A nanobody against a ketohydroxyglutarate aldolase

The surface covered by this nanobody consisted mostly of beta strands, bordered by a short helical stretch and loops, and it mixed small hydrophobic side chains with threonines and charged groups. It belonged to ketohydroxyglutarate aldolase from Actinophytocola xanthii, of which the sequence may be one domain. All structures and binding effects described here were inferred by computation, and none was measured.

Target: MERVTVTIEDGADFSTVVEALRRAGFTVAEPLETLGVVTGTVERDALASLSAVPGVSDVERQYEIQLPPPDAPVQ

Starting nanobody: QVQLQESGGGLVQPGGSLRLSCAASGRISNIYGESWFRQAPGKEREFVAVAKVKTGRTFYADSVQGRFTVSRDDAKNTVYLQMNSLKPEDTAVYYCAITTAYDGLHFKDYWGQGTQVTVSA

Predicted complex (target, then binder):
């Protein structure tokens, strides 16, 4: 599973595009409509299918695990 | 803990200009949006402007469109709000907010303390 951020075109219907992403194999983690982005996961084999969904502006993979902020609980 | 601090507020005459700055006290990774909000006394906080970091696009509330400009100095890791043609109705405390996802999946907002802008004769 690849962690990705999908950017949705400003003129597209956000919820409609997110639903189409789900049908293409995208598992939504969090939508953020005000910024036109949605995060989630997808199998590597289905990654290219997300870019083909109408209304998708960009698909960005997250290659590295992000560390929590320095003041975040670790225990 | 990351903290945001706004600066550049103050008293200005109608028609004047101010530039607000927003600086982070620590490192913020995986930024998706840099926004400005404002709150006048007795009113709800309202959206002013956003820079969508991933696309570079900006979006403004109708009430400030054409008068306010959001920009970023990547070298200084600082976000600006240029406010021109100020009106008494722009009087408010202005807040910056940064939206990030440290784990690449879940969003978190960081808010500043606010800076006062007063537009009066």
């Amino acid at each position: 599973m690849e962690r990705v951020t999908v950017t949705i075109e400003d003129g597209a219907d956000f919820s409609t595009v997110v639903e189409a992403l789900r049908r293409a194999g995208f598992t939504v983690a969090e939508p953020l409509e005000t910024l036109g982005v949605v995060t989630g996961t997808v199998e590597r084999d289905a990654l290219a299918s997300l870019s083909a969904v109408p209304g998708v502006s960009d698909v960005e993979r997250q290659y590295e695990i992000q560390l929590p902020p320095p003041d975040a609980p670790v225990q | 803990q990351v903290q945001l601090q706004e600066s550049g507020g103050g008293l200005v005459q109608p028609g004047g200009s101010l530039r607000l700055s927003c600086a982070a006290s620590g490192r913020i990774s995986n930024i998706y949006g840099e926004s400005w909000f404002r709150q006048a006394p007795g009113k709800e906080r309202e959206f002013v402007a956003v820079a969508k970091v991933k696309t570079g696009r900006t979006f403004y509330a109708d009430s400030v469109q054409g008068r306010f400009t959001v920009s970023r100095d990547d070298a200084k890791n600082t976000v600006y709000l240029q406010m021109n043609s100020l009106k008494p109705e722009d009087t408010a405390v202005y807040y910056c907010a940064i939206t990030t996802a440290y784990d690449g999946l879940h969003f978190k907002d960081y808010w500043g303390q606010g800076t006062q802008v007063t537009v009066s004769a």

Residues were numbered sequentially along each chain, without an antibody numbering scheme. Each variant was made from the running best, and its swaps were carried forward only if it outperformed that design.

The first variant had glycine in place of Leu105, a CDR3 residue that lay against the target's Arg3, Ala29 and Gly40 and made a backbone hydrogen bond to its Thr39. It scored far below the starting design. No reliable pose emerged, probably because glycine left that nonpolar contact unfilled and loosened the loop.

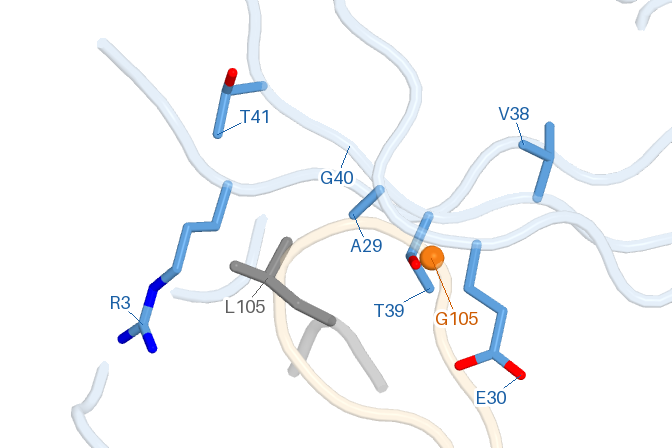
Glycine in place of Leu105 near target Arg3, Ala29 and Thr39, with the old side chain in gray, the new residue in orange and the target in blue. In every panel, a dashed line is a polar contact in that particular model; only those that persist from model to model count as bonds in the text.

The second variant combined leucine in place of Gly33, glycine in place of Lys52, methionine in place of Leu105 and aspartate in place of Phe107. Gly33 in CDR1 had grazed target Leu35, while Lys52 in CDR2 had rested on it and formed a salt bridge with target Asp10. Near Leu105, Phe107 had covered target Glu30, Leu32, Val37 and Thr39. The set was predicted to be severely deleterious. The complex could not be modelled confidently, and a charge on that largely nonpolar patch was one of several possible causes.

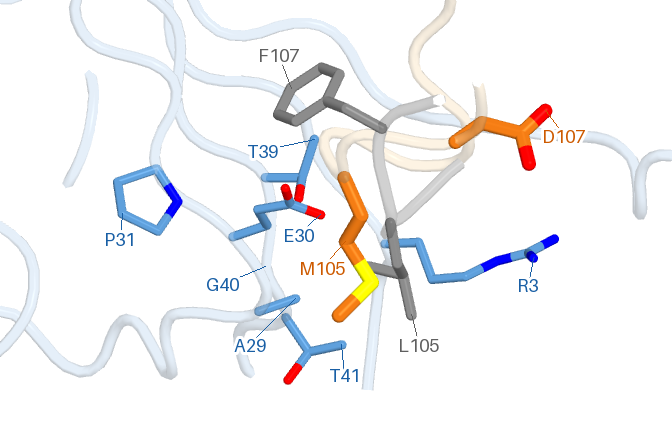
Methionine in place of Leu105 and aspartate in place of Phe107, near target Ala29, Glu30 and Thr39.

Arginine in place of Leu105 again changed the contact with target Arg3, Ala29 and Gly40. It underperformed badly in silico and gave no dependable pose. Together with the glycine result, this suggested that the site needed nonpolar bulk, which a long, charged side chain supplied poorly.

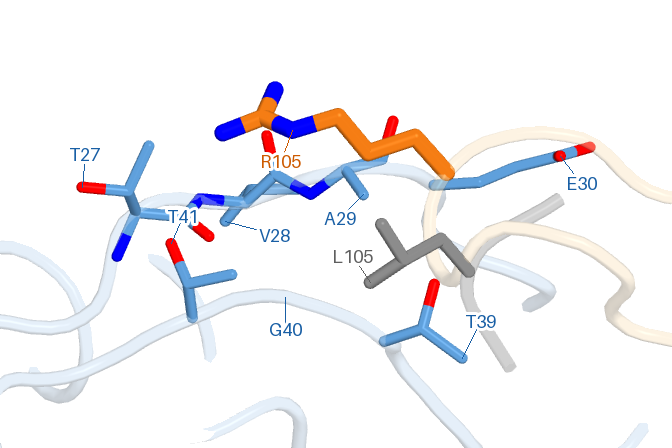
Arginine in place of Leu105, near target Ala29, Thr39 and Gly40.

Valine in place of Tyr102 removed a CDR3 ring that had leaned on target Pro69. The swap was predicted to be neutral and was not kept. Valine only brushed target Leu67 and Pro70, while binder Arg57 settled against target Asp10. The ring had apparently contributed little.

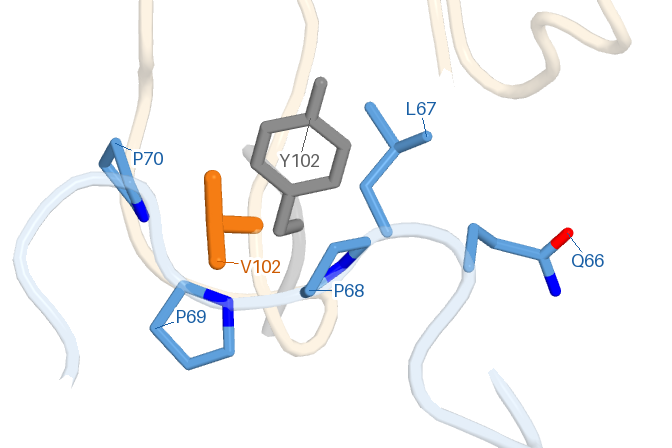
Valine in place of Tyr102, beside target Leu67, Pro69 and Pro70.

In CDR2, arginine in place of Lys54 altered a residue that formed a salt bridge with target Glu60. This variant outperformed the starting design in silico and became the running best. The salt bridge persisted, so the contacts alone did not explain the gain, although arginine's broad guanidinium group may have met the carboxylate more favorably.

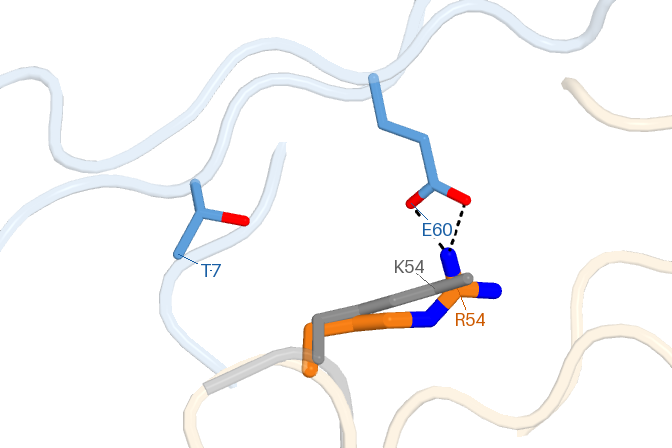
Arginine in place of Lys54, with target Thr7 and Glu60.

The next variant carried phenylalanine in place of Tyr32, lysine in place of Arg54, tyrosine in place of His106 and leucine in place of Phe107. Tyr32 in CDR1 had hydrogen-bonded to target Thr5 and Gln62 and touched its Val37. Arg54 had paired with target Glu60, and His106 had grazed target Glu30 at the edge of the patch under Phe107. The swaps were predicted to impair binding severely. No trustworthy pose remained, and although reversing the previous gain probably hurt, the blame could not be divided.

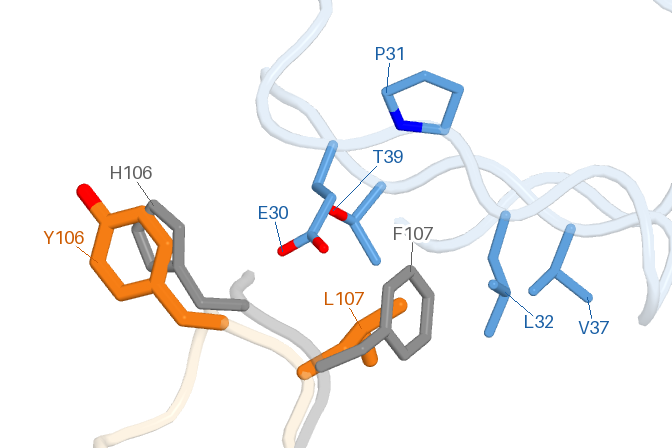
Leucine in place of Phe107 and tyrosine in place of His106, near target Glu30, Leu32 and Val37.

Glutamine in place of Gly104 came with threonine in place of Phe107. The glycine had lightly touched target Thr5, Thr39 and Gln62, and the ring had covered the patch around target Leu32 and Val37. The pair scored far below the running best, with an uncertain placement. Threonine was plausibly too small and polar to replace the ring, though losing glycine could also have strained CDR3.

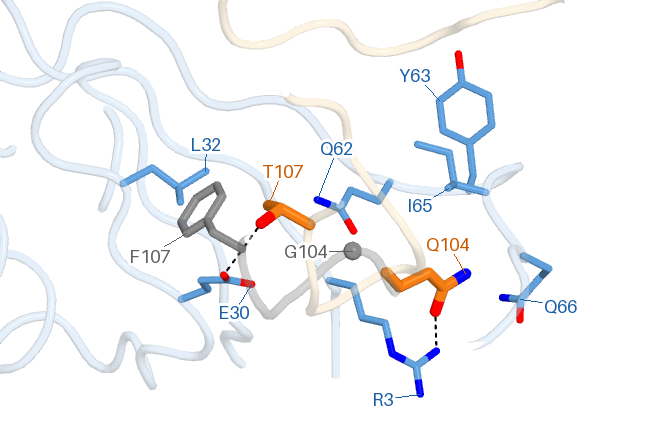
Threonine in place of Phe107 and glutamine in place of Gly104, with target Arg3, Glu30, Leu32 and Gln62.

Arginine in place of Lys52 changed the CDR2 residue that paired with target Asp10 and lay on target Leu35. It was predicted to be beneficial and joined the running best. Arginine kept both contacts and added hydrogen bonds to the backbone of target Glu33 and Thr34, so its extra donors probably suited that helical stretch. The pose also shifted. Binder Gly26 and Ile28 made main-chain hydrogen bonds with target Leu67 and Ile65, and binder Arg27 paired with target Glu64, while binder Arg57 lost its salt bridge to target Asp10.

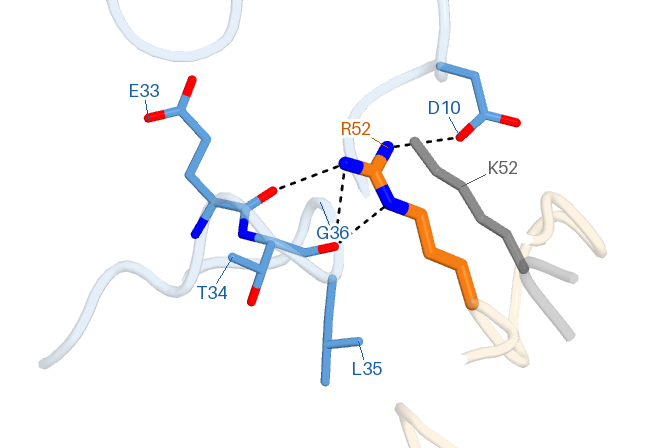
Arginine in place of Lys52, among target Asp10, Glu33, Thr34 and Leu35.

Phenylalanine in place of Asn30 replaced a CDR1 residue that hydrogen-bonded to target Glu60 and to the backbone of target Arg61 and Tyr63. The swap was predicted to be very harmful. The ring still lay against target Gln62 and Tyr63, as asparagine had, but those hydrogen bonds vanished, along with the one from binder Gly26 to target Leu67. In this pose, packing apparently could not substitute for polar bonding.

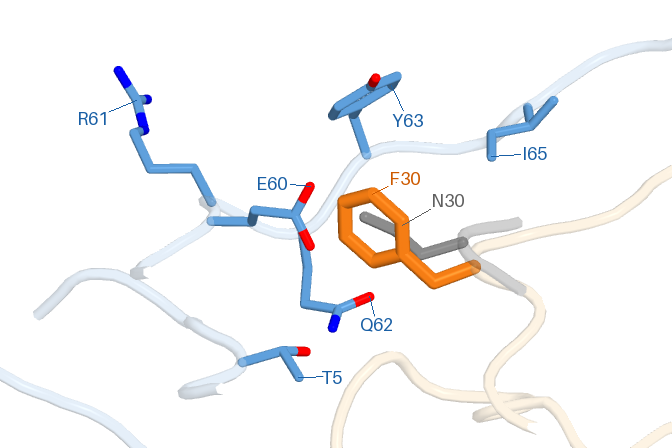
Phenylalanine in place of Asn30, beside target Glu60, Arg61, Gln62 and Tyr63.

Leucine in place of Ile28 moved a branch on the CDR1 residue that touched target Ile65 and shared a main-chain hydrogen bond with it. In silico, the variant underperformed by a wide margin. The pose moved, leucine found no lasting contact, and binder Gly26, Arg27 and Asn30 lost their bonds to target Leu67, Glu64 and Glu60. In this background, the swap seemed to release CDR1 with too little gained elsewhere.

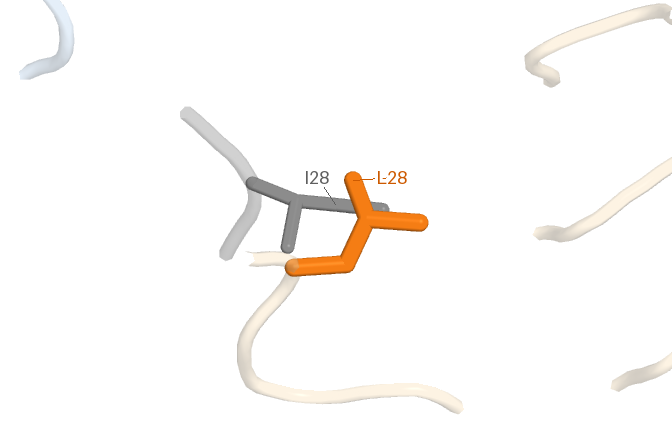
Leucine in place of Ile28 in the binder.

Another variant brought glutamine in place of Gly26, asparagine in place of Arg57, threonine in place of Ala101 and isoleucine in place of Leu105. Gly26 had bonded to the backbone of target Leu67, Arg57 had touched target Asp10, Ala101 had skimmed target Thr5, Thr39 and Gln62, and Leu105 had occupied its site by target Ala29. This combination scored far below the running best and could not be placed reliably. Given the single swaps at position 105, isoleucine was a reasonable but unproven suspect.

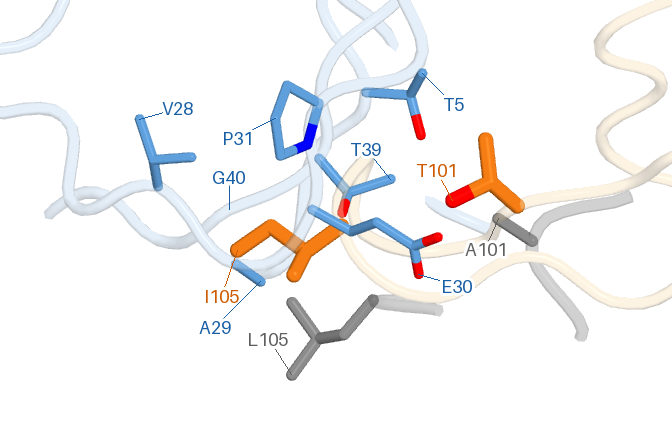
Isoleucine in place of Leu105 and threonine in place of Ala101, near target Thr5, Ala29 and Thr39.

Phenylalanine in place of Arg27 was paired with glutamine in place of Phe107. The arginine had formed a salt bridge with target Glu64, and Phe107 had covered target Leu32 and Val37. Predicted binding was greatly impaired, and no convincing pose was found. Losing either the charge pair or the aromatic cover could have been responsible.

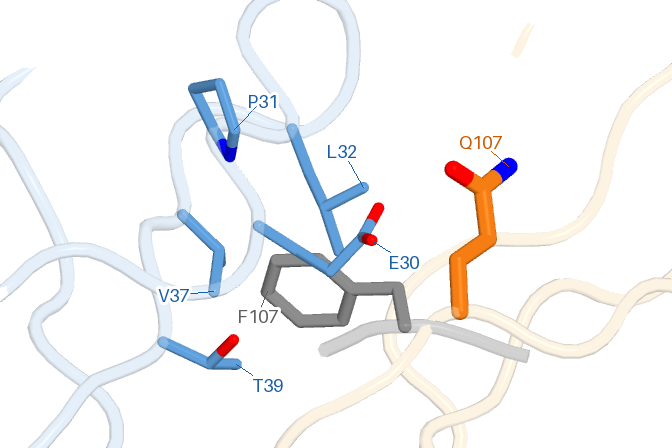
Glutamine in place of Phe107, near target Glu30, Leu32, Val37 and Thr39.

Leucine in place of Ile28 then appeared alongside glycine in place of Arg57, leucine in place of Ala101 and serine in place of Tyr102. Ile28 had held target Ile65, Arg57 had touched target Asp10, and Ala101 had grazed target Gln62, to which Tyr102 made a backbone hydrogen bond. The variant scored above the running best, and all four swaps were kept.

The pose shifted, and the CDR1 bonds were lost as they had been with Leu28 alone. This time, however, binder Leu101 rested on target Gln62, binder Tyr32 hydrogen-bonded to target Glu60, and binder Val50 and Phe59 reached target Leu35 and Thr34. The other three new residues made little or no contact. The new fit presumably repaid the losses, though no single swap could be credited.

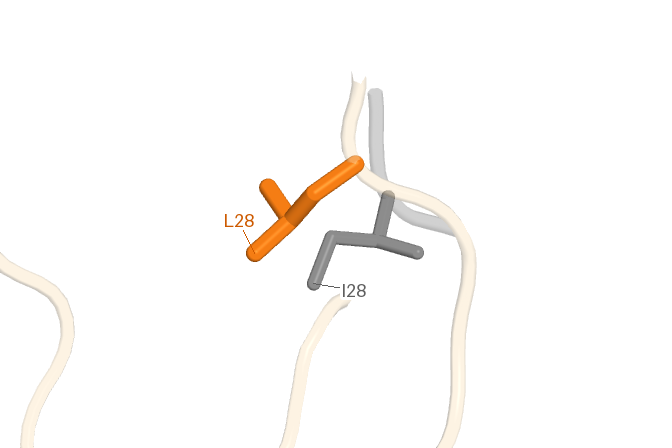
The binder with leucine in place of Ile28.

Asparagine in place of Gly104 added a side chain where CDR3 had only brushed target Arg3 and Gln62. It was predicted to be harmless but brought no gain and was dropped. Asparagine found no steady partner, and binder Ser102 gained a backbone hydrogen bond to target Gln62 as Leu101 lost its contact there, perhaps an even trade.

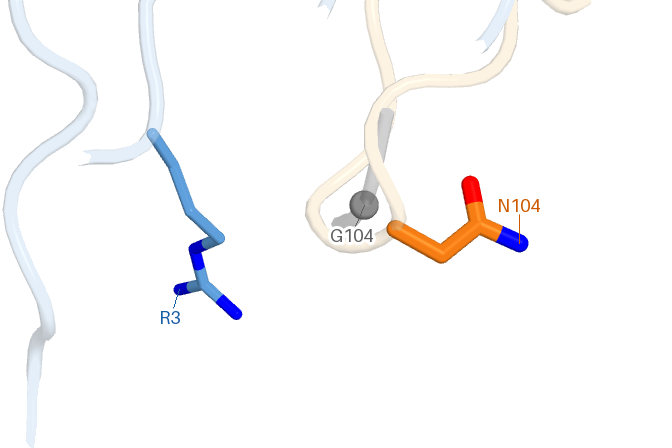
Asparagine in place of Gly104, near target Arg3.

A further variant had tryptophan in place of Tyr32, lysine in place of Gly33, valine in place of Leu101 and phenylalanine in place of Asp103. Tyr32 had engaged target Thr5, Val37 and Glu60, and Leu101 had touched target Gln62. Gly33 had grazed target Leu35, and Asp103 had skimmed target Arg3 and Ile65. Together the swaps were predicted to be strongly deleterious. The added bulk may have crowded the interface, but there was no reliable pose to show it.

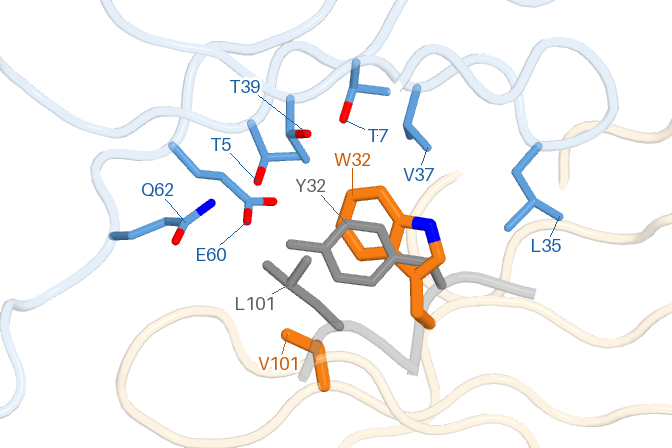
Tryptophan in place of Tyr32 and valine in place of Leu101, near target Thr5, Val37, Glu60 and Gln62.

Phenylalanine in place of Tyr32 was combined with histidine in place of Thr55. The tyrosine had hydrogen-bonded to target Glu60, and the CDR2 threonine to target Asp10. This variant scored far below the running best. Phenylalanine touched only target Thr5, histidine lay against target Thr7, and binder Arg52 lost its bond to target Glu33. Removing hydroxyl partners from both carboxylates was a likely cause, though neither swap was tested alone.

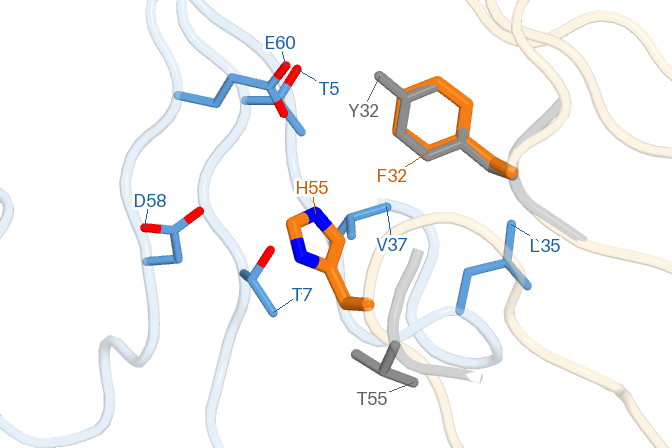
Phenylalanine in place of Tyr32 and histidine in place of Thr55, with target Thr5, Thr7, Val37 and Glu60.

Alanine in place of Glu34 and isoleucine in place of Thr58 altered CDR1 and CDR2 residues that had no steady contact with the target. The pair was predicted to improve binding and was carried forward. Neither new residue made steady contact either, but binder Tyr32 gained hydrogen bonds to target Thr5 and Gln62, binder Phe59 moved from target Thr34 to Asp10, and binder Val50 left target Leu35. The effect was presumably indirect, through the seating of the loops.

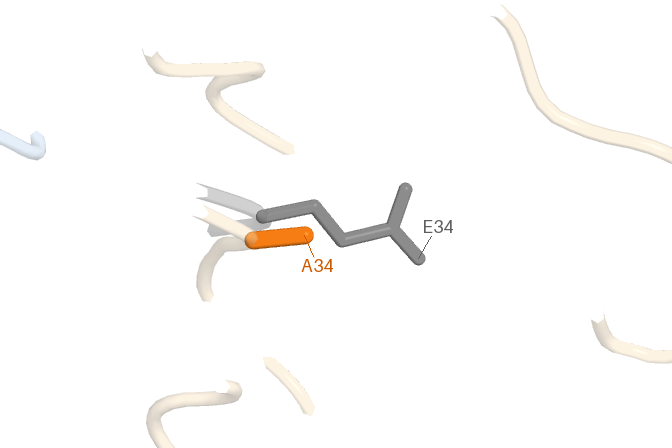
Alanine in place of the binder's Glu34.

That variant was the overall best, scoring far above the start with a confidently predicted interface. It carried Leu28, Ala34, Arg52, Arg54, Gly57, Ile58, Leu101 and Ser102 as its changes.

Final nanobody: QVQLQESGGGLVQPGGSLRLSCAASGRLSNIYGASWFRQAPGKEREFVAVARVRTGGIFYADSVQGRFTVSRDDAKNTVYLQMNSLKPEDTAVYYCAITTLSDGLHFKDYWGQGTQVTVSA

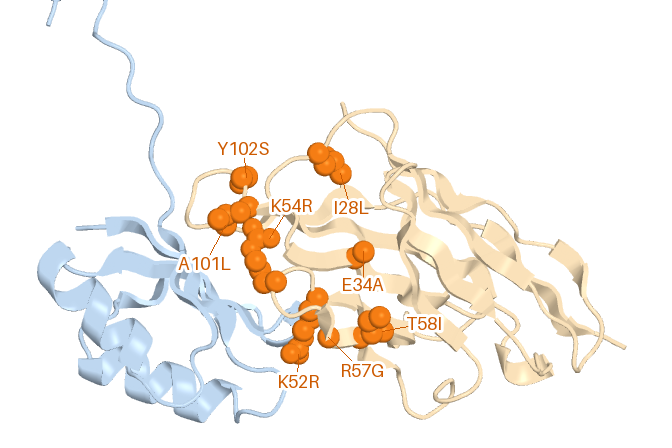
The whole final complex, with the target in pale blue, the binder in pale orange and the side chains that differ from the start as orange spheres.

For this target, the predictions favored a binder with nonpolar anchors in CDR3: leucine at 105 against target Arg3, Ala29, Thr39 and Gly40, and phenylalanine at 107 over target Leu32 and Val37. In CDR2, they preferred arginine to lysine at both 52 and 54, facing target Asp10 and Glu60, and each preference was isolated by a single swap. They also appeared to favor hydroxyl groups on binder Tyr32 and Thr55 as further partners for those acids, with binder Phe59, Thr99 and Leu101 adding packing.

The predictions argued against removing or charging the side chain at binder position 105. Every variant that replaced Phe107 or Tyr32 also fared much worse, although other swaps always came along. Binder position 102 tolerated smaller residues, whereas the CDR1 contacts around positions 28 and 30 were costly to disturb unless a different fit compensated for them.